Biochemist: The target is an ABM domain-containing protein from Pseudonocardiaceae, possibly just one domain of it. Its site spans a helical stretch rich in charged residues and the neighbouring strands, and the binder is an antibody Fv.

Target sequence: MTTTETGVFRVLLEIDIGDTPPSDFFAAWDRMAATAGRAPGILAQSLNAHTRETGRYFVVSEWDTPEDFRAFSAGEAHEELAKALKALGRTVSMTGMRQVRTSPPADPEERP

Starting Fv: VH: EVQLVESGGGLVQPGGSLRLSCAASGFTFSKFQMSWVRQAPGKGPEWVANIENLVGITHYVDSVKGRFTISRDNAKNSLYLQMNSLRAEDTAVYYCARADPLLYYFDYWGQGTLVTVSS VL: DIQMTQSPSSLSASVGDRVTVTCRASEFIRSYVNWYQQKPGKAPKVLIYAADSLESGVPSRFSGSGSGTDFTLTISSLQPEDFATYYCQQSGPDGSTFGQGTKLEIK

In silico complex, binder last:
Amino acid sequence: MTTTETGVFRVLLEIDIGDTPPSDFFAAWDRMAATAGRAPGILAQSLNAHTRETGRYFVVSEWDTPEDFRAFSAGEAHEELAKALKALGRTVSMTGMRQVRTSPPADPEERP
Amino acid sequence: EVQLVESGGGLVQPGGSLRLSCAASGFTFSKFQMSWVRQAPGKGPEWVANIENLVGITHYVDSVKGRFTISRDNAKNSLYLQMNSLRAEDTAVYYCARADPLLYYFDYWGQGTLVTVSS
Amino acid sequence: DIQMTQSPSSLSASVGDRVTVTCRASEFIRSYVNWYQQKPGKAPKVLIYAADSLESGVPSRFSGSGSGTDFTLTISSLQPEDFATYYCQQSGPDGSTFGQGTKLEIK
């Protein structure tokens, strides 16, 4: 197990889609994720539903550096994605996080 | 209810200093980019500075670089503008504004605080 | 530096009129354009964001359109409370620029 000193930069975006049908939102997110997935420095992205509140979703994106996210957020591709997301839901918040520790699961052979 | 309340404005001589404050409530302050926007008498608004919430990078309009410093204290839900080397052209109402996280339009504004720079 | 130029600088109109205000960017901006209303002694209030999206709580008589360098705010049937100054704004993560304003006065 190895921890890195520079840790992944993560952005947590919270969206409330209101009355938008979830299937319309998922379809729009899939198209947008394909575009964001080509951005320099992107490592991963996921769309997550709140376990208790209907219509509340979280996008987690993972980046090599905060500068990579900032460059994406200033670009044309982000503008198109942001407008599409705002048309489908209200942005509740955006939070930045830097990974400072990680722990992969133990190998199956090491578990009791 | 989202509220932004500015304070610290007043009359100051050219070359003087002022520190503006903005108290925020009704939302999670640390999750939003914040801006100062000023409006001189009879003119439209002018964006002055912002401070992002992700890693704390700041940006300034060229006319205030080196003289003004934007800062925030997330524990106190407060935004600040330190204004040094003030000039007559800095005379304006100064507004605290919250930026939408994705599109950066200003969805909430305070009532403003007046700064007058005059001999 | 991007400049946002509004037209007209002022206009007079009557209750019930359809009014159009335009905003032109000095270059192709590819960024977000927003519209604000400001009444005397008050802070600006956002009406339209991303060129054509209506802010929550804003009456549907307000609409926006445009792309590239030319943007338009339309009020389909003026009401007494709509007499105010209107500003366009180009916004982004690194800063923003406002137009000089369009004052809408009662005729």

How do the two meet?

Structural biologist: Every structure here is a model, and every verdict on binding is computed from the modelled interface, not measured. Numbering runs sequentially along each chain, with no antibody scheme. CDR-H2 lies against target F9, F69, R70 and M94. CDR-H3 reaches between the strands and the helix bearing target A82 and K86, while VL mainly covers target E76, E79 and K83.

Biochemist: What does VH D100P/VL P93N do, in CDR-H3 and CDR-L3?

Structural biologist: Predicted affinity falls sharply. VH D100 forms a salt bridge with target K86, and VL P93 rests against target A74. Proline cannot supply that charge, and moving prolines in or out of loops may reshape them. The variant has no reliable placement on the target, so neither replacement can be singled out. The starting design remains the incumbent, the best so far.

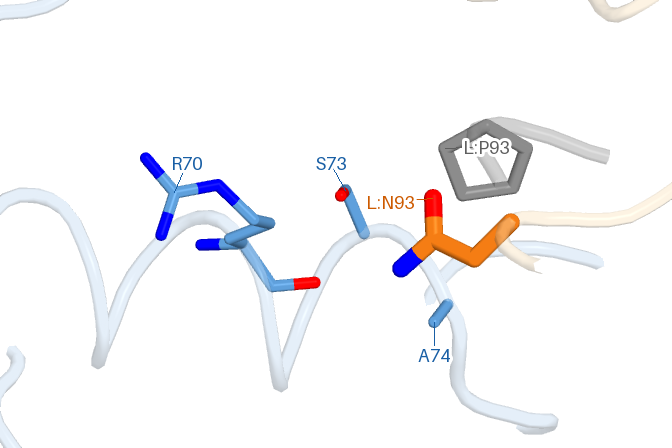
VL P93N near target R70, S73 and A74, with the variant laid onto the earlier pose, the old side chain gray, the new one orange and target residues blue. In every panel, a dashed line is a polar contact in that particular model; the text follows the consensus of the predictions, so the two can differ.

Biochemist: And VH I57T, in CDR-H2?

Structural biologist: Predicted affinity is about the same. Isoleucine leans against target R70, whereas threonine hydrogen-bonds to it. Trading nonpolar contact for a polar bond appears to be an even exchange, and the incumbent stays.

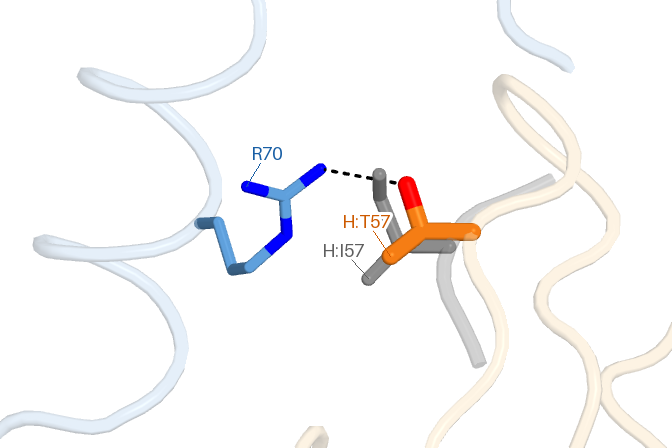
VH I57T beside target R70.

Biochemist: What about VH D100E/VL D52E, which lengthens an acid in CDR-H3 and another in CDR-L2?

Structural biologist: The modelled interface holds roughly level. VH E100 still lies along target K86, but gives up the salt bridge for a hydrogen bond to target T91. VL E52 only grazes target K83, the aspartate's salt-bridge partner. Hydrogen bonds from VL Y32 to target H78 and from the VL A50 backbone to target K83 also go. The contacts don't explain why this costs so little. Neither replacement is kept.

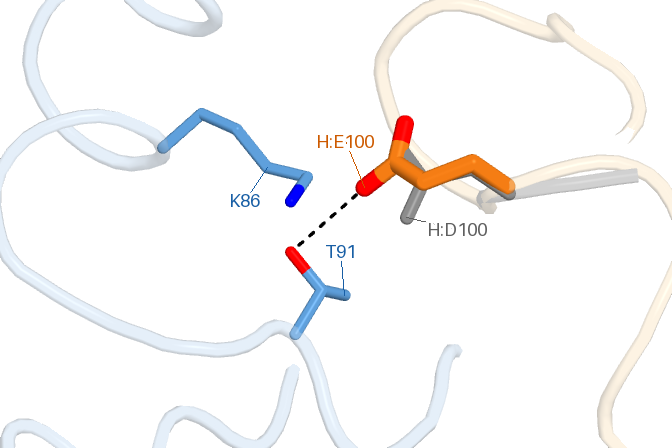
VH D100E with target K86 and T91.

Biochemist: How does VH E52D/I57T fare, all within CDR-H2?

Structural biologist: It is predicted to bind more tightly and becomes the incumbent. VH D52 keeps the salt bridge to target R70, while VH T57 both touches and hydrogen-bonds to that arginine. VH Y104 gains a hydrogen bond to target S73, though VH V55 loses target F9 and VH L102 loses target M94. Since I57T alone was neutral, the shorter acid probably matters, but it may need the threonine beside it.

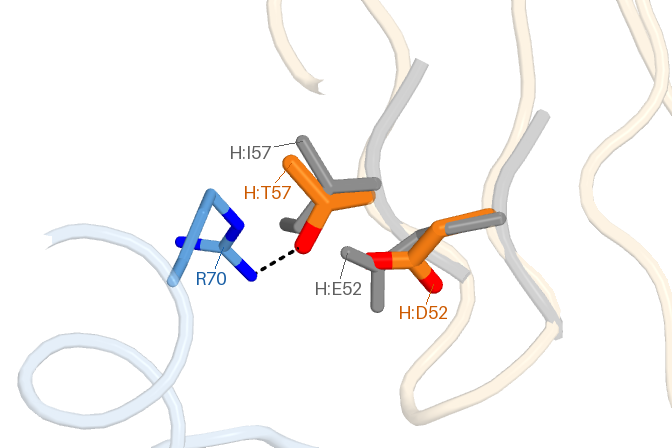
VH E52D and I57T around target R70.

Biochemist: What happens with VH N53Q, in the same loop?

Structural biologist: Predicted affinity rises, so this is carried forward. Glutamine keeps asparagine's hydrogen bond to the backbone of target M94 and also nestles against that residue. In CDR-H1, VH K31 gains a backbone-to-backbone bond with target M94 and contact with target T95, and VH F32 meets target S93. VL Y32 loses bonds to the target backbone at S73 and E79. The extra methylene may let both VH loops settle along the strand.

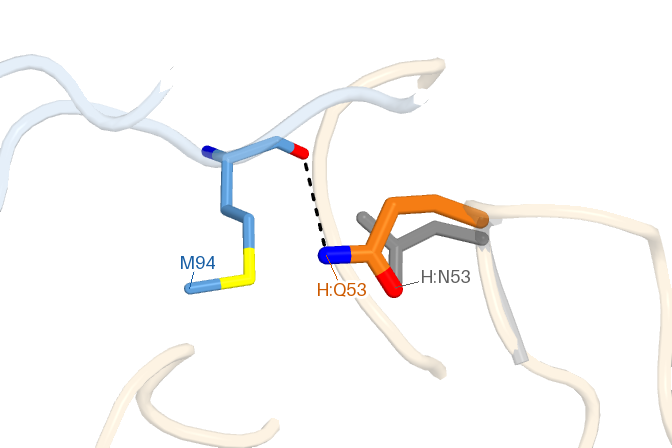
VH N53Q beside target M94.

Biochemist: And VH K31N/L102K, in CDR-H1 and CDR-H3?

Structural biologist: The modelled interface deteriorates badly, and the Fv adopts a different pose. VH K31 lay along target S93 to T95, but asparagine makes no lasting contact. VH L102 sat among target L13, A82 and T91, but lysine merely brushes target S93. A charge is plausibly unwelcome in that largely nonpolar recess, though either replacement could contribute. Both are dropped.

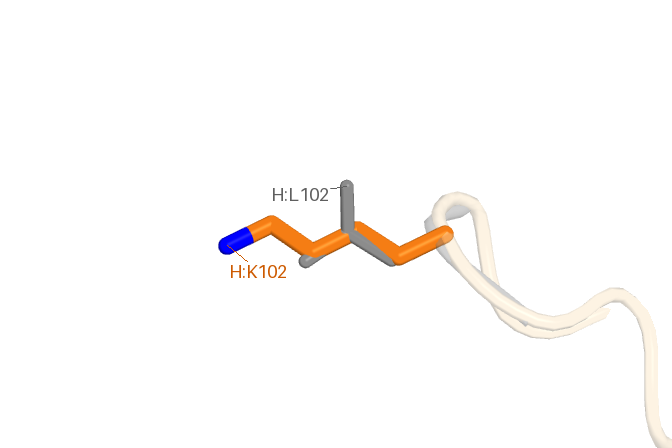
VH L102K, with the old binder laid onto the new pose and no target residue near enough to draw.

Biochemist: What of VH L102F/VL R30S, the latter in CDR-L1?

Structural biologist: This variant is predicted to bind more weakly and is set aside. Phenylalanine keeps leucine's neighbours and adds target L85. Serine still touches target E76 and hydrogen-bonds to target E79, but removes a positive charge beside those acids. Elsewhere, VH L54 gains target G96 and VH K31 loses target T95. The ring's bulk or the missing charge could be responsible; the contacts don't settle it.

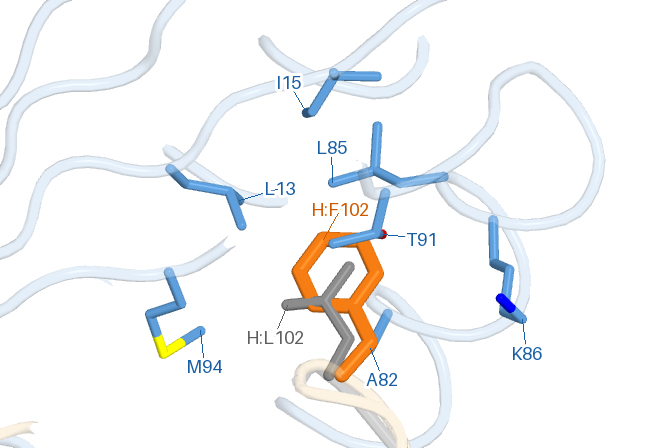
VH L102F among target L13, I15, A82, L85, K86, T91 and M94.

Biochemist: Take VH L103E/VL S91H, in CDR-H3 and CDR-L3.

Structural biologist: Predicted affinity falls steeply, and the incumbent stands. VH L103 covers target A82, K83 and K86, while VL S91 hardly reaches target E79. Glutamate might seem suited to those lysines, but their stems and the alanine offer a nonpolar surface. Histidine might also crowd the space serine occupied. With no dependable pose for the variant, both ideas remain conjecture.

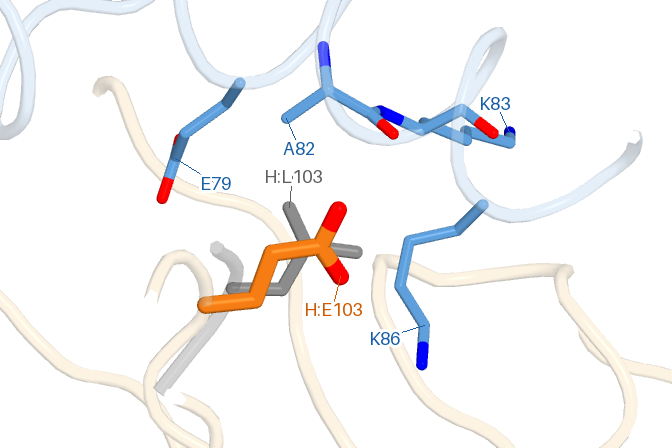
VH L103E near target E79, A82, K83 and K86, with the variant laid onto the earlier pose.

Biochemist: What does VL S31K do in CDR-L1?

Structural biologist: The modelled interface improves, giving a new incumbent. Serine offered a backbone hydrogen bond to target E79. Lysine retains it, stretches along target E76 and E80, and forms a salt bridge with the latter. VL F28 now meets target E76, and VL R30 touches target E79 and bonds to the backbone of target A74, although VH L102 loses target A82. A long, positive side chain seems well matched to this acidic patch.

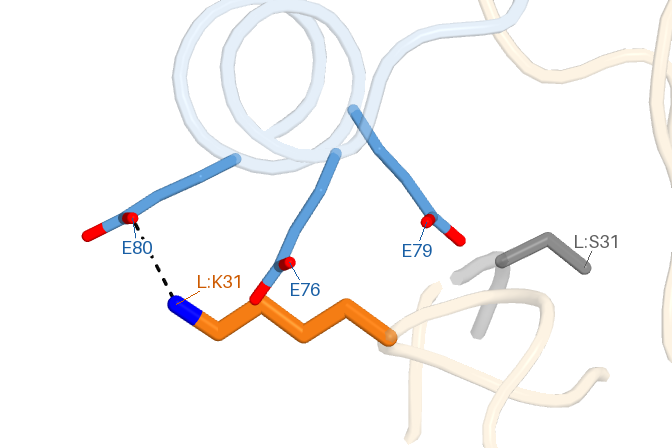
VL S31K with target E76, E79 and E80.

Biochemist: And VH F32I/L54Y, in CDR-H1 and CDR-H2?

Structural biologist: Predicted affinity falls, so neither is retained. Isoleucine loses phenylalanine's contact with target S93. Tyrosine keeps leucine's contacts with target F9, F69, M94 and T95, and extends to target V11 and G96. CDR-H3 changes too: VH L102 swaps target L13 for M94, and VH L103 gains target K83. Broader contact need not mean a better fit, but the cost could come from either replacement.

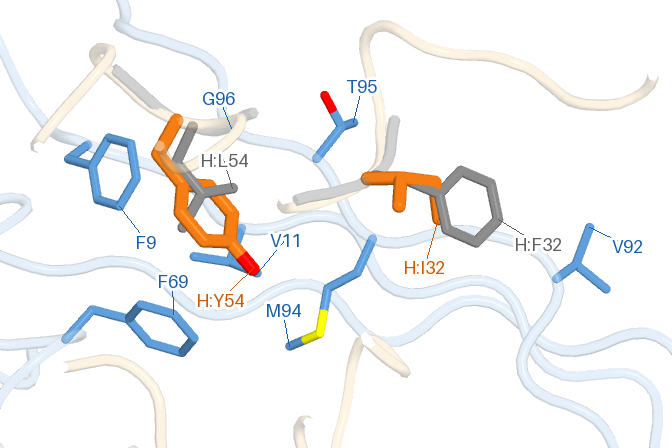
VH F32I and L54Y with target F9, V11, F69, V92, M94, T95 and G96.

Biochemist: How about VH H59Q, in CDR-H2?

Structural biologist: There is no appreciable change in predicted affinity. Histidine and glutamine alike only skim target R70, so this position seems peripheral. The incumbent keeps its histidine.

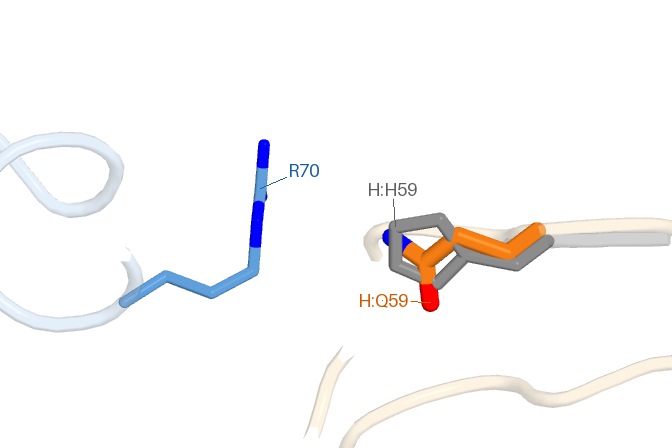
VH H59Q near target R70.

Biochemist: What if asparagine returns, with VH Q53N?

Structural biologist: The Fv is predicted to bind more weakly. The hydrogen bond to the target M94 backbone survives, but the snug contact with that residue goes. So does the VH K31 backbone bond to it, and VH F32 and P101 both leave target S93. This largely mirrors the forward replacement, supporting the idea that glutamine seats the neighbouring loops. Glutamine stays.

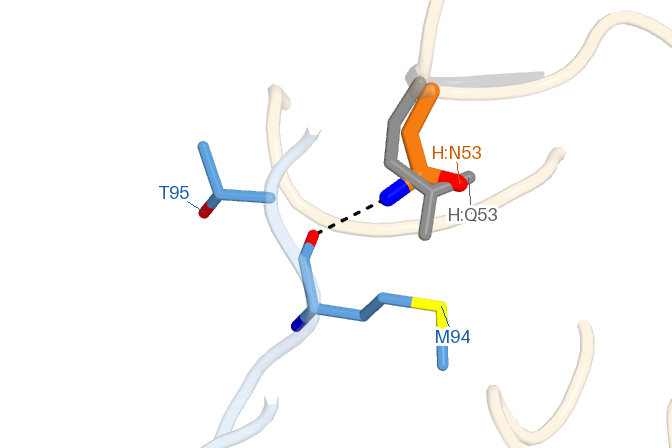
VH Q53N with target M94 and T95.

Biochemist: What comes of VH D100S/Y105F, both in CDR-H3?

Structural biologist: The modelled interface deteriorates, and the pair is discarded. Serine loses aspartate's salt bridge and scarcely contacts target K86. Phenylalanine still lies against that lysine but lacks tyrosine's hydrogen-bonding hydroxyl. VH P101 slips from target T91 and M94 to V92, and a new salt bridge between VH K31 and target E14 evidently doesn't compensate. The earlier D100E variant lost the K86 salt bridge without a clear penalty, so stripping away the lysine's polar partners together may be what hurts.

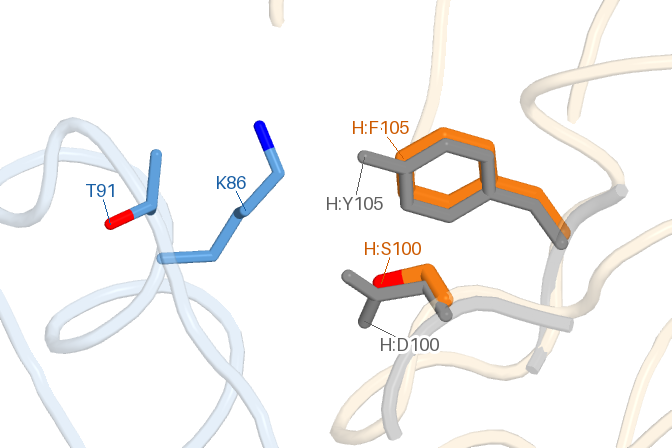
VH D100S and Y105F with target K86 and T91.

Biochemist: And VL Y32H, in CDR-L1?

Structural biologist: Down goes predicted affinity, so tyrosine is kept. Its ring spans target E79, E80 and K83. Histidine preserves the backbone bond to target E79 and adds a side-chain bond, but no longer reaches the other two. VL R30 shifts from target A74 and E79 to a salt bridge with target E76, which VL F28 leaves. The larger ring's coverage seems worth more than the added bond.

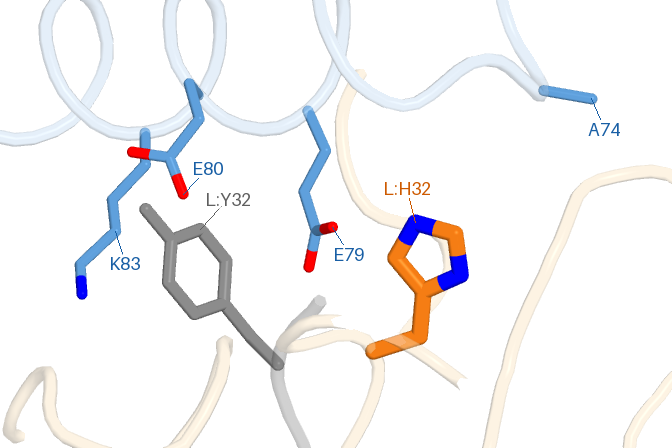
VL Y32H with target A74, E79, E80 and K83.

Biochemist: What about VH H59Q/L103S?

Structural biologist: It is predicted to bind far more weakly and is not adopted. VH Q59 again stays at the fringe of target R70. VH L103 lay across target E79, A82 and K86, whereas serine makes only glancing contact with the lysine. VL R30 also loses its salt bridge to target E79. Because H59Q alone was neutral on this incumbent, L103S is the likely cause. As the L103E variant hinted, this surface appears to need a sizeable nonpolar side chain.

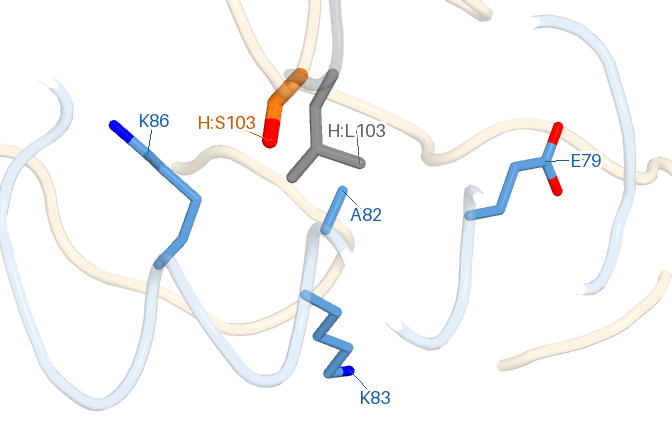
VH L103S with target E79, A82, K83 and K86.

Biochemist: Which design comes out best overall?

Structural biologist: The one carrying VH E52D/N53Q/I57T and VL S31K. It is predicted to bind far more tightly than the start, and its interface is modelled with confidence.

Final Fv: VH: EVQLVESGGGLVQPGGSLRLSCAASGFTFSKFQMSWVRQAPGKGPEWVANIDQLVGTTHYVDSVKGRFTISRDNAKNSLYLQMNSLRAEDTAVYYCARADPLLYYFDYWGQGTLVTVSS VL: DIQMTQSPSSLSASVGDRVTVTCRASEFIRKYVNWYQQKPGKAPKVLIYAADSLESGVPSRFSGSGSGTDFTLTISSLQPEDFATYYCQQSGPDGSTFGQGTKLEIK

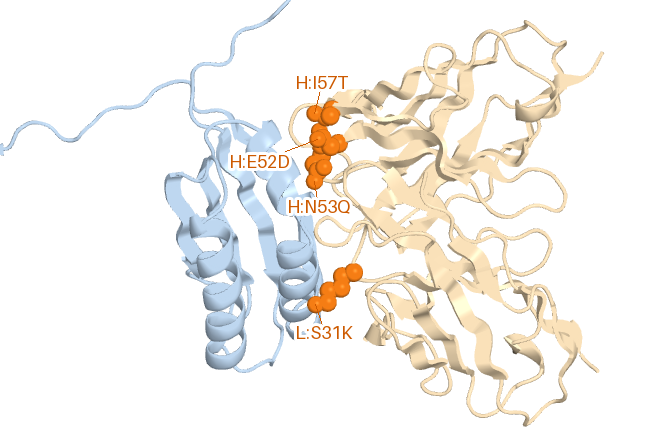
The whole final complex, with the target pale blue, the binder pale orange and side chains that differ from the start as orange spheres.

Biochemist: So what does this target want from a binder?

Structural biologist: Along the target strand at S93 to T95, the predictions favor glutamine at VH 53, with VH K31 and F32 alongside and VH L54 against target F9 and F69. Near target R70 they favor VH D52 with T57, although in the final model the salt bridge there comes from VL D94. VH 59 accepts histidine or glutamine.

In CDR-H3 they favor leucines at VH 102 and 103, covering target L13, T91 and A82, with an acid at VH 100 and tyrosine at VH 105 beside target K86. The acidic patch of target E76, E79 and E80 suits positive side chains, best shown by VL K31, together with the broad ring of VL Y32.

They disfavor shortening VH Q53, shrinking VL Y32 and, above all, putting serine at VH 103. Charges at VH 102 or 103, bulkier rings at VH 54 or 102, proline changes in CDR-H3 and CDR-L3, and removing the polar partners of target K86 also look risky, though that evidence comes only from paired replacements.